Mutations in an antibody Fv directed at bacterial ribosomal protein uL22

The starting design is an antibody Fv that rests on uL22, a protein of the large ribosomal subunit, mainly through CDR-H2 and CDR-L1. All structures here are computed, and every statement about binding comes from a prediction rather than a measurement.

Target: MGDAAGAFAVARFVRVTPQKARRVGDLVRGMDTQEALAILQFAPQAVASNFYKLVESAVANAVTTEGLDASDLVISTLLVEEGPTMKRWRPRAKGSASRILKRTSHLTVVVQPSADVPQSRKNTKKGGR

Starting design: VH: QVQLQQSGAELSKPGASVKMSCKASGYTFTDGQMHWIKQRPGQGLEWIGYIRPRSGNTEYNQNFKDKATLTADKSSSTAYMELSSLTSEDSAVYYCARQELVLDYWGQGTTLTVSS VL: DIQLTQSPSSLAVSAGDNVTMSCKSSQSDDLGDLLLLLLAWYQQKPGQSPKLLIYWGSTRYSGVPDRFTGSGSGTDFTLTISRVQVEDLAIYYCHQRTKLSTFGGGTKLEIK

Predicted starting complex, target first:
Amino acid sequence: MGDAAGAFAVARFVRVTPQKARRVGDLVRGMDTQEALAILQFAPQAVASNFYKLVESAVANAVTTEGLDASDLVISTLLVEEGPTMKRWRPRAKGSASRILKRTSHLTVVVQPSADVPQSRKNTKKGGR
Amino acid sequence: QVQLQQSGAELSKPGASVKMSCKASGYTFTDGQMHWIKQRPGQGLEWIGYIRPRSGNTEYNQNFKDKATLTADKSSSTAYMELSSLTSEDSAVYYCARQELVLDYWGQGTTLTVSS
Amino acid sequence: DIQLTQSPSSLAVSAGDNVTMSCKSSQSDDLGDLLLLLLAWYQQKPGQSPKLLIYWGSTRYSGVPDRFTGSGSGTDFTLTISRVQVEDLAIYYCHQRTKLSTFGGGTKLEIK
Repeated sequence: MGDAAGAFAVARFVRVTPQKARRVGDLVRGMDTQEALAILQFAPQAVASNFYKLVESAVANAVTTEGLDASDLVISTLLVEEGPTMKRWRPRAKGSASRILKRTSHLTVVVQPSADVPQSRKNTKKGGR
Repeated sequence: QVQLQQSGAELSKPGASVKMSCKASGYTFTDGQMHWIKQRPGQGLEWIGYIRPRSGNTEYNQNFKDKATLTADKSSSTAYMELSSLTSEDSAVYYCARQELVLDYWGQGTTLTVSS
Repeated sequence: DIQLTQSPSSLAVSAGDNVTMSCKSSQSDDLGDLLLLLLAWYQQKPGQSPKLLIYWGSTRYSGVPDRFTGSGSGTDFTLTISRVQVEDLAIYYCHQRTKLSTFGGGTKLEIK
């Protein structure tokens, strides 16, 4: 396989639950980056803005580092990994304190030229089990 | 300005194959995707798949993976769809439609009649 | 994958009436307004190719009269046509793009 053309971007410790991140990630996985950016730009959810910045960064890396054409890039890989649960301590007005648990995610976006993306083929009929 | 000109009507027999074309003009053919949509008489729209003309990469509706083959010729700015093993169920109008962000330009349609 | 269910399948109204037709996605509604941004509406007049009316849920395509309005919440989407005119006789399709593209079954609008 040698040198795979493409680029990636990673965001660690993002304050979004893995479940929320995966729902958005599943919708844009495999999209052309131009299409994904247009959709993510207008969505009000915070997780959409996290993916927008990641896709934008991965595209910029591909153009700058690999000399790739931005108009030919697709989101070839999108990973959502569970990060640590962060504990925050917040004083209350009456001198007591409470604990807030914040789940986090690690997000990875890989972009590649469309020619390098694996084709979806029916020959892989054994993948169901 | 953007135009998608599809090839003319086809009359075919069961078991044969047919290849129809969609010639693009008024935009950069290698940007975005070319989609194909089936519409049987009196029926709704059914998405077949798309091709990225730049790379030749395709995605198909599962129902059409064994029926349709999408190709593109960058030098002529023309997308093609070949339908194989024709049956009467394949008699329909077939549209091409381009997508950069949305399916905003559609061809006029190619009517295929498969007669027994 | 995604299924889009349109209702009603047909309706007949008088010119000047307001009409509303719906499209419902089988997608989970926990994505909120992102689902609306994936939705488009198409008009197909008899003997013609479909034409884009509304994209990103509520944005009118160039040349579409302002009497066509798209809206939605969660997985429920609506096309409203105010002051229906005779030339609005058509079948209206919703379309949603996710990993793959899907069209709804259509709503046929007839003018009495």

Heavy- and light-chain residues carry the prefixes H: and L:, target residues have none, and numbering is sequential along each chain. In CDR-H2, H:Arg52 pairs with Asp32, and H:Arg54 with Asp69 and Asp72. The leucines of CDR-L1 cover a hydrophobic patch formed by Val24, Leu27, Ile39, Phe42 and Ala43, while CDR-H3 and CDR-L3 converge on Glu35. Each round mutates the template, meaning the best design so far.

Round 1. L:Asp30 to Glu, L:Leu31 to Val and L:Lys99 to Gln are made together. The aspartate pairs with Arg23, the leucine lies against Arg23, Val24 and Leu27, and the lysine grazes Leu27. Predicted affinity is far lower, and the Fv cannot be placed reliably. Although the CDR-L1 mutations are conservative, side-chain length may matter there.

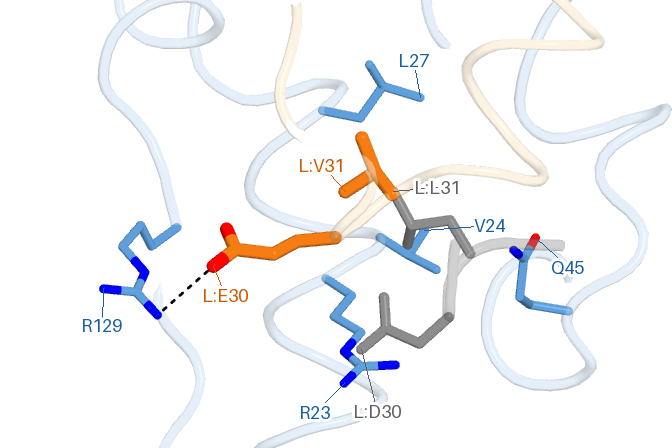
L:Leu31 to Val and L:Asp30 to Glu near Arg23, Val24 and Leu27, with old side chains gray, new ones orange and target residues blue. Dashes in these pictures mark polar contacts in a single prediction; the text counts only contacts that most of the models share.

Round 2. The mutations are H:Arg52 to Gln, L:Gly32 to Pro and L:Trp56 to Met. The arginine bonds to Asp32 and the Gly30 backbone, the glycine brushes Gln45, and the tryptophan rests on Ala38. Computed binding drops sharply, leaving no dependable structure. Losing the charge opposite Asp32 is one plausible cause.

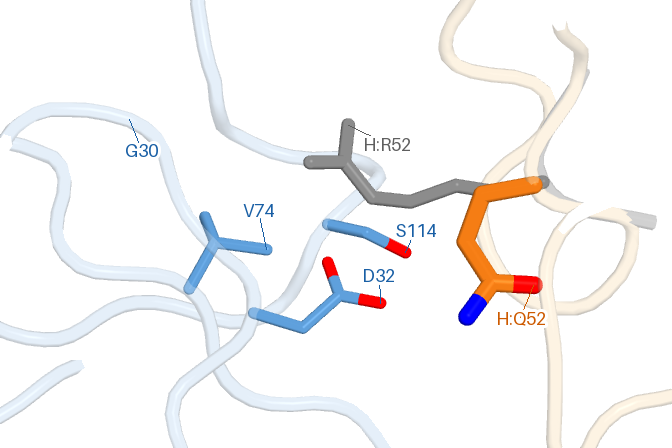
H:Arg52 to Gln near Gly30 and Asp32, overlaid on the template's pose.

Round 3. H:Ser55 to Asp replaces a residue that hydrogen-bonds to Ser114 and touches Ala115. L:Ser28 to Tyr and L:Gly32 to Arg alter marginal contacts with Arg23 and Gln45, respectively. The variant has much lower predicted affinity and an uncertain position. Three small residues grow at once, so crowding is possible.

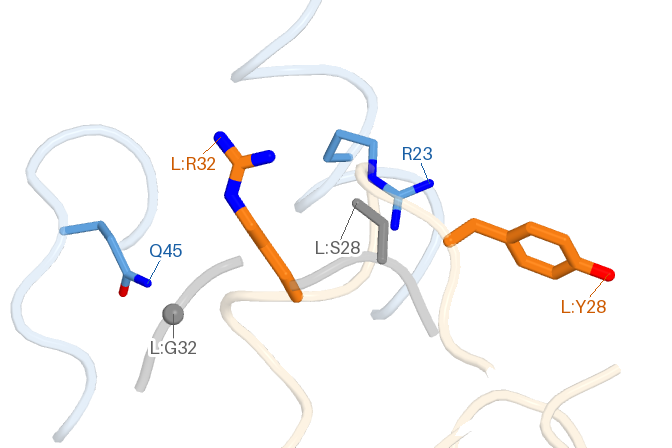
L:Gly32 to Arg and L:Ser28 to Tyr near Arg23 and Gln45, overlaid on the template's pose.

Round 4. This round combines H:Asn57 to Ser, L:Asp33 to Pro and L:Leu34 to Ile. The asparagine bonds to the Ser114 backbone and touches Gln119, the aspartate meets Pro44, and the leucine covers Val24 and Leu27. Computed binding goes up, and the variant becomes the template. L:Ile34 contacts Leu27, Ile39, Ala43 and Gln45, while L:Pro33 meets Pro44 and Gln45. Broader packing, perhaps with a stiffer loop, appears to outweigh the faint contacts of H:Ser57 and a lost salt bridge between H:Arg54 and Asp72.

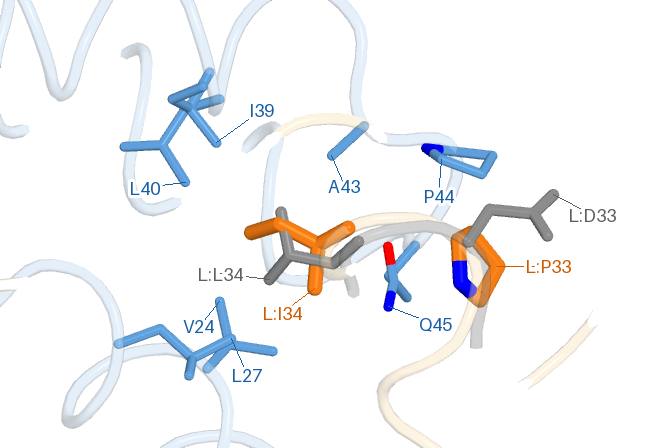
L:Leu34 to Ile and L:Asp33 to Pro with Leu27, Ile39, Ala43, Pro44 and Gln45.

Round 5. L:Leu31 to Gln, L:Pro33 to Lys and L:Leu35 to Ala all fall in CDR-L1. Both leucines touch Leu27, and the proline sits on Pro44 and Gln45. Predicted affinity falls far below the template's, with no trustworthy placement. Polar or shorter side chains probably cover the hydrophobic patch less well.

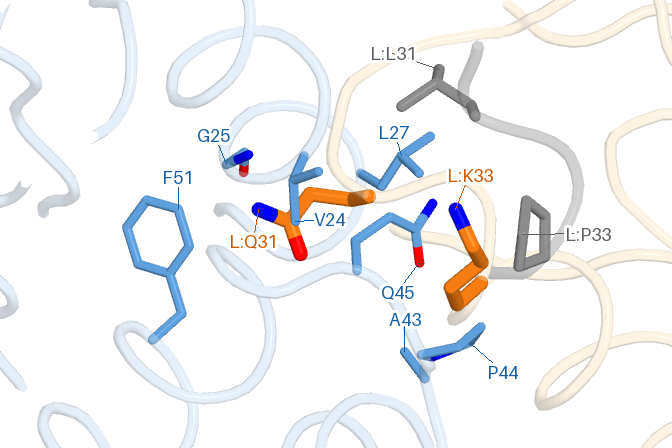
L:Pro33 to Lys and L:Leu31 to Gln near Val24, Leu27 and Pro44, overlaid on the template's pose.

Round 6. H:Arg54 to Phe, L:Ser28 to Arg and L:Ile34 to Thr come next. In the template, the arginine bonds to Asp69 and Ser71, the serine bonds to Arg23, and the isoleucine spans the patch. Computed binding goes down steeply, and the complex is poorly defined. Threonine would bring a hydroxyl into nonpolar surroundings, and the new arginine could repel Arg23.

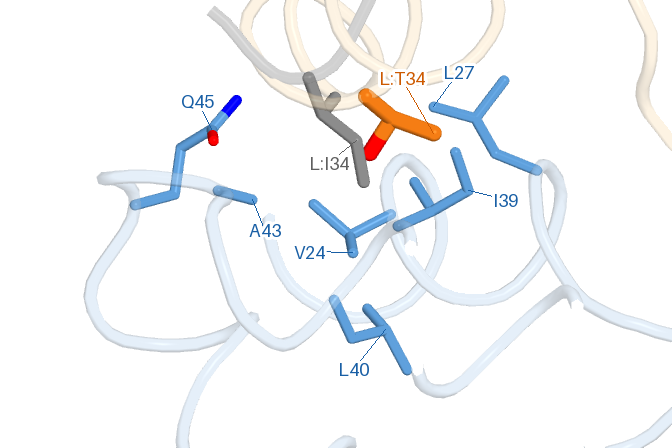
L:Ile34 to Thr near Leu27, Ile39 and Ala43, overlaid on the template's pose.

Round 7. H:Tyr50 to Phe alters a glancing contact with Gly30, while H:Arg52 to Tyr and L:Asp30 to Asn replace the partners of Asp32 and Arg23. The result is much lower predicted affinity. New contacts cannot be assigned, but removing two salt bridges is a likely reason.

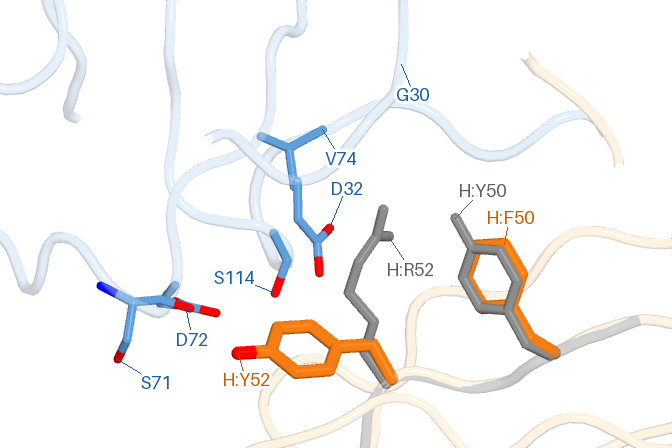
H:Arg52 to Tyr and H:Tyr50 to Phe near Gly30, Asp32 and Ser114, overlaid on the template's pose.

Round 8. H:Ser57 to Asn, a reversion, accompanies L:Gly32 to Lys and L:Pro33 to Ala. The serine skims Ser114 and Gln119, the glycine has no consistent partner, and the proline meets Pro44 and Gln45. Computed binding is far weaker, without a settled pose. Since the starting design accommodates the asparagine, suspicion falls on the glycine and proline, which may shape CDR-L1.

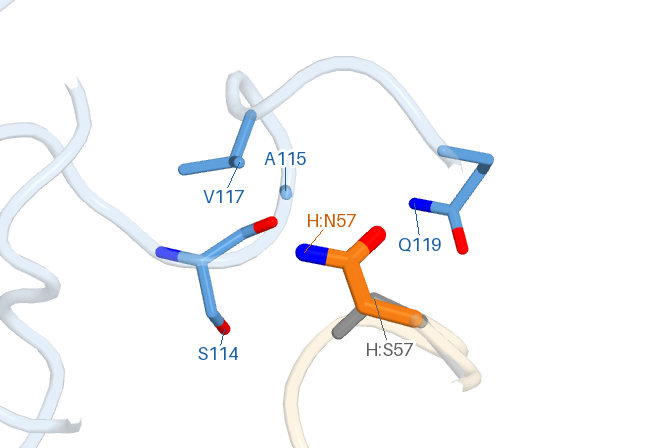
H:Ser57 to Asn near Ser114 and Gln119, overlaid on the template's pose.

Round 9. The variant carries L:Leu38 to Tyr, L:Trp56 to Met and L:Arg97 to His. The leucine contacts Leu27 and Ile39, the tryptophan grazes Ala38 and Ile39, and the arginine pairs with Glu35. Predicted affinity is greatly reduced, and no clear arrangement emerges. Tyrosine may be too bulky, and a mostly neutral histidine would complement Glu35 poorly.

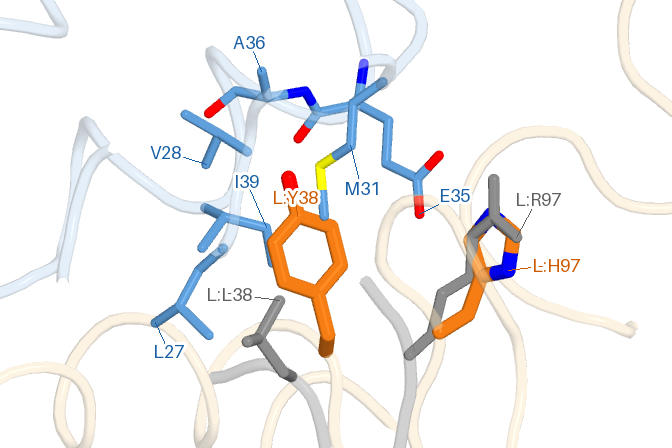
L:Leu38 to Tyr and L:Arg97 to His near Leu27, Glu35 and Ile39, overlaid on the template's pose.

Round 10. H:Arg54 to Gln, H:Ser55 to Trp and L:Leu35 to Tyr are introduced. The arginine engages Asp69, Ser71 and Asp72, the serine Ser114 and Ala115, and the leucine Leu27. Computed binding falls a long way, and the placement is unreliable. Lost charge or the bulk of two aromatic residues could be responsible.

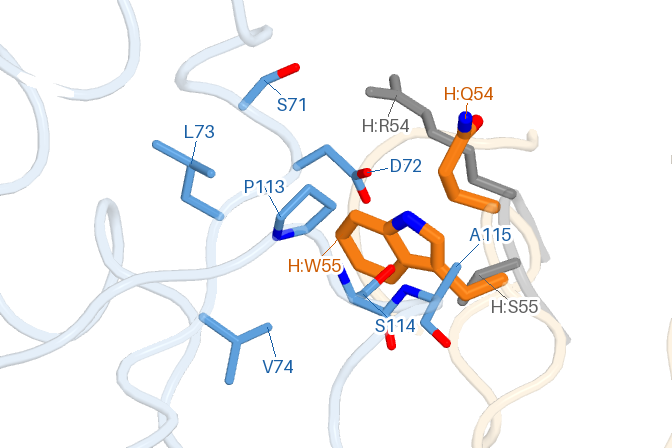
H:Ser55 to Trp and H:Arg54 to Gln near Ser71, Asp72 and Ser114, overlaid on the template's pose.

Round 11. L:Asp30 to Gln and L:Leu31 to Asn change the residues facing Arg23, Val24 and Leu27, and L:Lys99 to Trp changes one now resting on Gly30. Predicted affinity ends up far lower, with no credible pose. As in round 1, disturbing both the Arg23 salt bridge and the adjacent leucine may be costly.

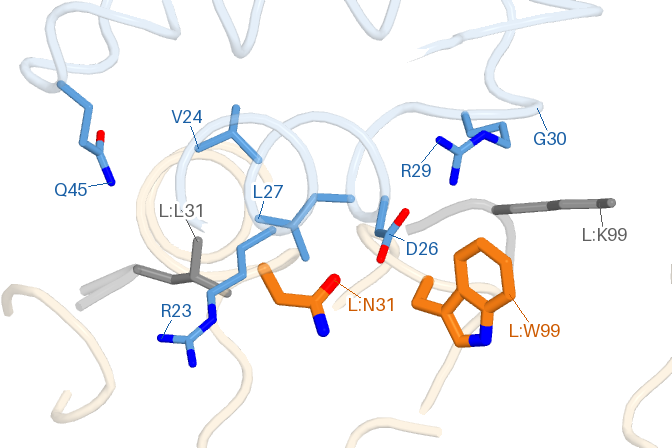
L:Lys99 to Trp and L:Leu31 to Asn near Val24, Leu27 and Gly30, overlaid on the template's pose.

Round 12. H:Gln99 to Tyr and L:Arg97 to Lys change a hydrogen-bond partner and a salt-bridge partner of Glu35, and L:Lys99 to His changes the residue on Gly30. Predicted affinity is higher, so all three pass into the template. H:Tyr99 both bonds to Glu35 and lies against it, L:Lys97 keeps the salt bridge, and L:His99 adds a hydrogen bond to the Arg29 backbone. Elsewhere, L:Asp30 gains a backbone bond to Gln45 and H:Ser57 settles on Ser114, while L:Pro33 leaves Gln45 and L:Leu38 leaves Leu27. The benefit may come from adding contacts while preserving the charge pair, though no mutation is tested alone.

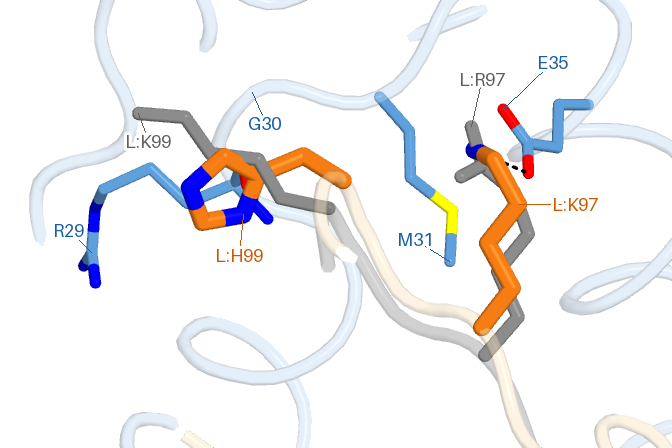
L:Lys99 to His and L:Arg97 to Lys with Arg29, Gly30 and Glu35.

Round 13. H:Thr58 to Ile replaces a residue bonded to Gln119, while L:Leu31 to Asn and L:Ile34 to Asp replace two that share Leu27. Computed binding goes far down, and the Fv's position is unclear. Burying an amide and a charge in the hydrophobic patch is probably unfavorable.

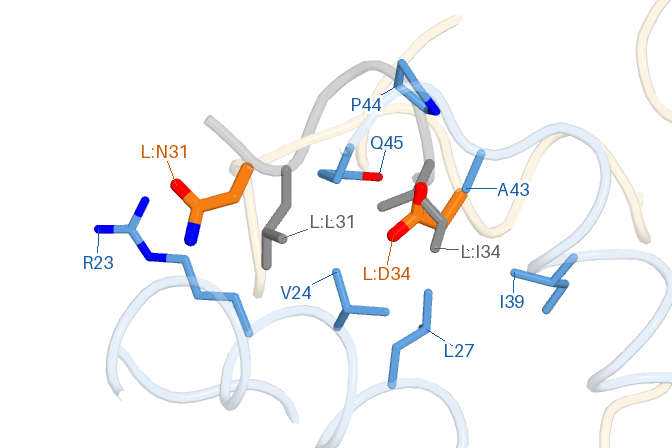
L:Ile34 to Asp and L:Leu31 to Asn with Val24, Leu27, Ile39 and Ala43.

Round 14. H:Gln33 to Asn, H:Ser55 to Arg and H:Glu59 to Gly affect residues that hydrogen-bond to Asp32, Ser114 and Ser120, respectively. Predicted affinity is much lower. H:Asn33 keeps its bond, H:Arg55 trades Ser114 and Ala115 for Pro113 and a salt bridge with Asp72, and H:Gly59 makes no lasting contact. The new charge pair apparently fails to repay the lost hydrogen bonds.

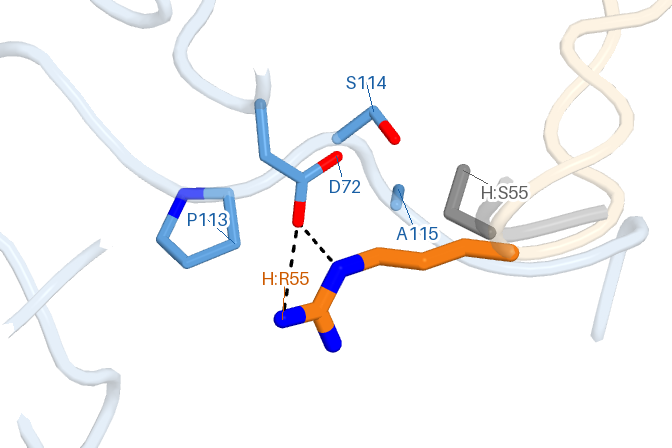
H:Ser55 to Arg with Asp72, Pro113, Ser114 and Ala115.

Round 15. H:Glu59 to Leu, L:Pro33 to Tyr and L:His99 to Thr replace the partners of Ser120, of Pro44, and of Arg29 and Gly30. Computed binding declines heavily. Both new light-chain residues keep those contacts, whereas H:Leu59 only brushes Gln119, H:Thr58 loses a bond to Gln119, and CDR-L1 gains some contacts and loses others. The Ser120 bond, lost here as in round 14, may matter, but the contacts do not fully explain so large a fall.

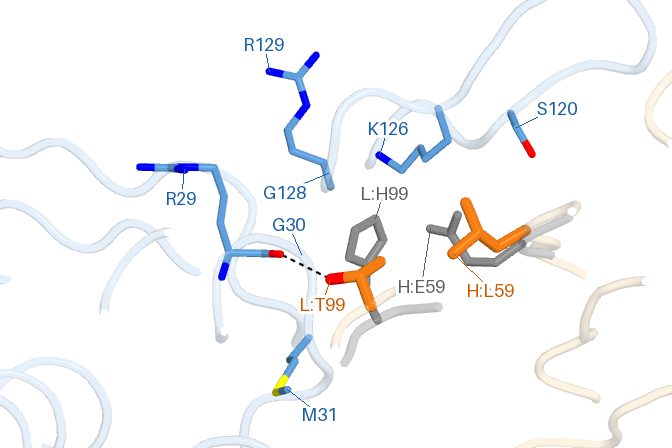
L:His99 to Thr and H:Glu59 to Leu with Arg29, Gly30 and Ser120.

Round 16. H:Arg52 to Phe joins L:Ile34 to Val and L:Trp56 to Met. The arginine engages Asp32 and Ser114, the isoleucine covers the patch, and the tryptophan now has no regular contact. Predicted affinity is far lower, with no reliable complex. Phenylalanine cannot form the salt bridge and valine offers less surface, and either could contribute.

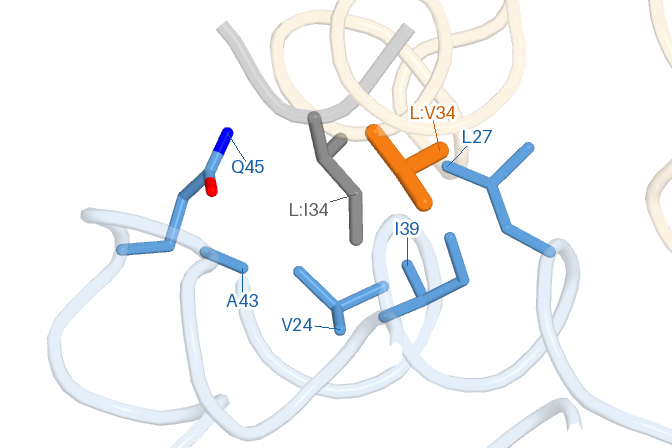
L:Ile34 to Val near Leu27, Ile39 and Ala43, overlaid on the template's pose.

The best design is that of round 12, carrying H:Ser57, H:Tyr99, L:Pro33, L:Ile34, L:Lys97 and L:His99. Its interface is modelled with confidence, and its predicted affinity is far higher than the starting design's.

Final design: VH: QVQLQQSGAELSKPGASVKMSCKASGYTFTDGQMHWIKQRPGQGLEWIGYIRPRSGSTEYNQNFKDKATLTADKSSSTAYMELSSLTSEDSAVYYCARYELVLDYWGQGTTLTVSS VL: DIQLTQSPSSLAVSAGDNVTMSCKSSQSDDLGPILLLLLAWYQQKPGQSPKLLIYWGSTRYSGVPDRFTGSGSGTDFTLTISRVQVEDLAIYYCHQKTHLSTFGGGTKLEIK

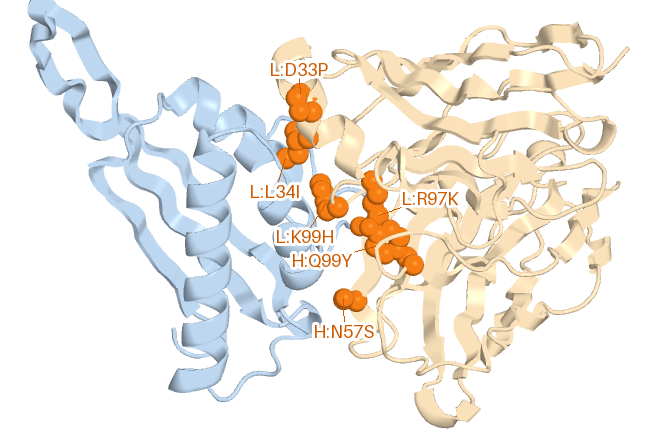
The final complex, with the target pale blue, the Fv pale orange and side chains that differ from the start as orange spheres.

Because the mutations come in threes, preferences at single positions are inferences. The predictions favor aliphatic side chains over the patch around Leu27 and Ile39, supplied by L:Leu31, L:Ile34, L:Leu35 and L:Leu38, with L:Gly32 and L:Pro33 in the same loop. Around it they favor complementary charges: L:Asp30 for Arg23, H:Arg52 for Asp32, and lysine or arginine at L:97 for Glu35. Hydrogen bonds from H:Arg54, H:Ser55, H:Glu59, H:Tyr99 and L:His99 extend the interface. They disfavor polar, shortened or bulky aromatic replacements on the patch, neutralized salt bridges, larger residues at H:55 and nonpolar ones at H:59.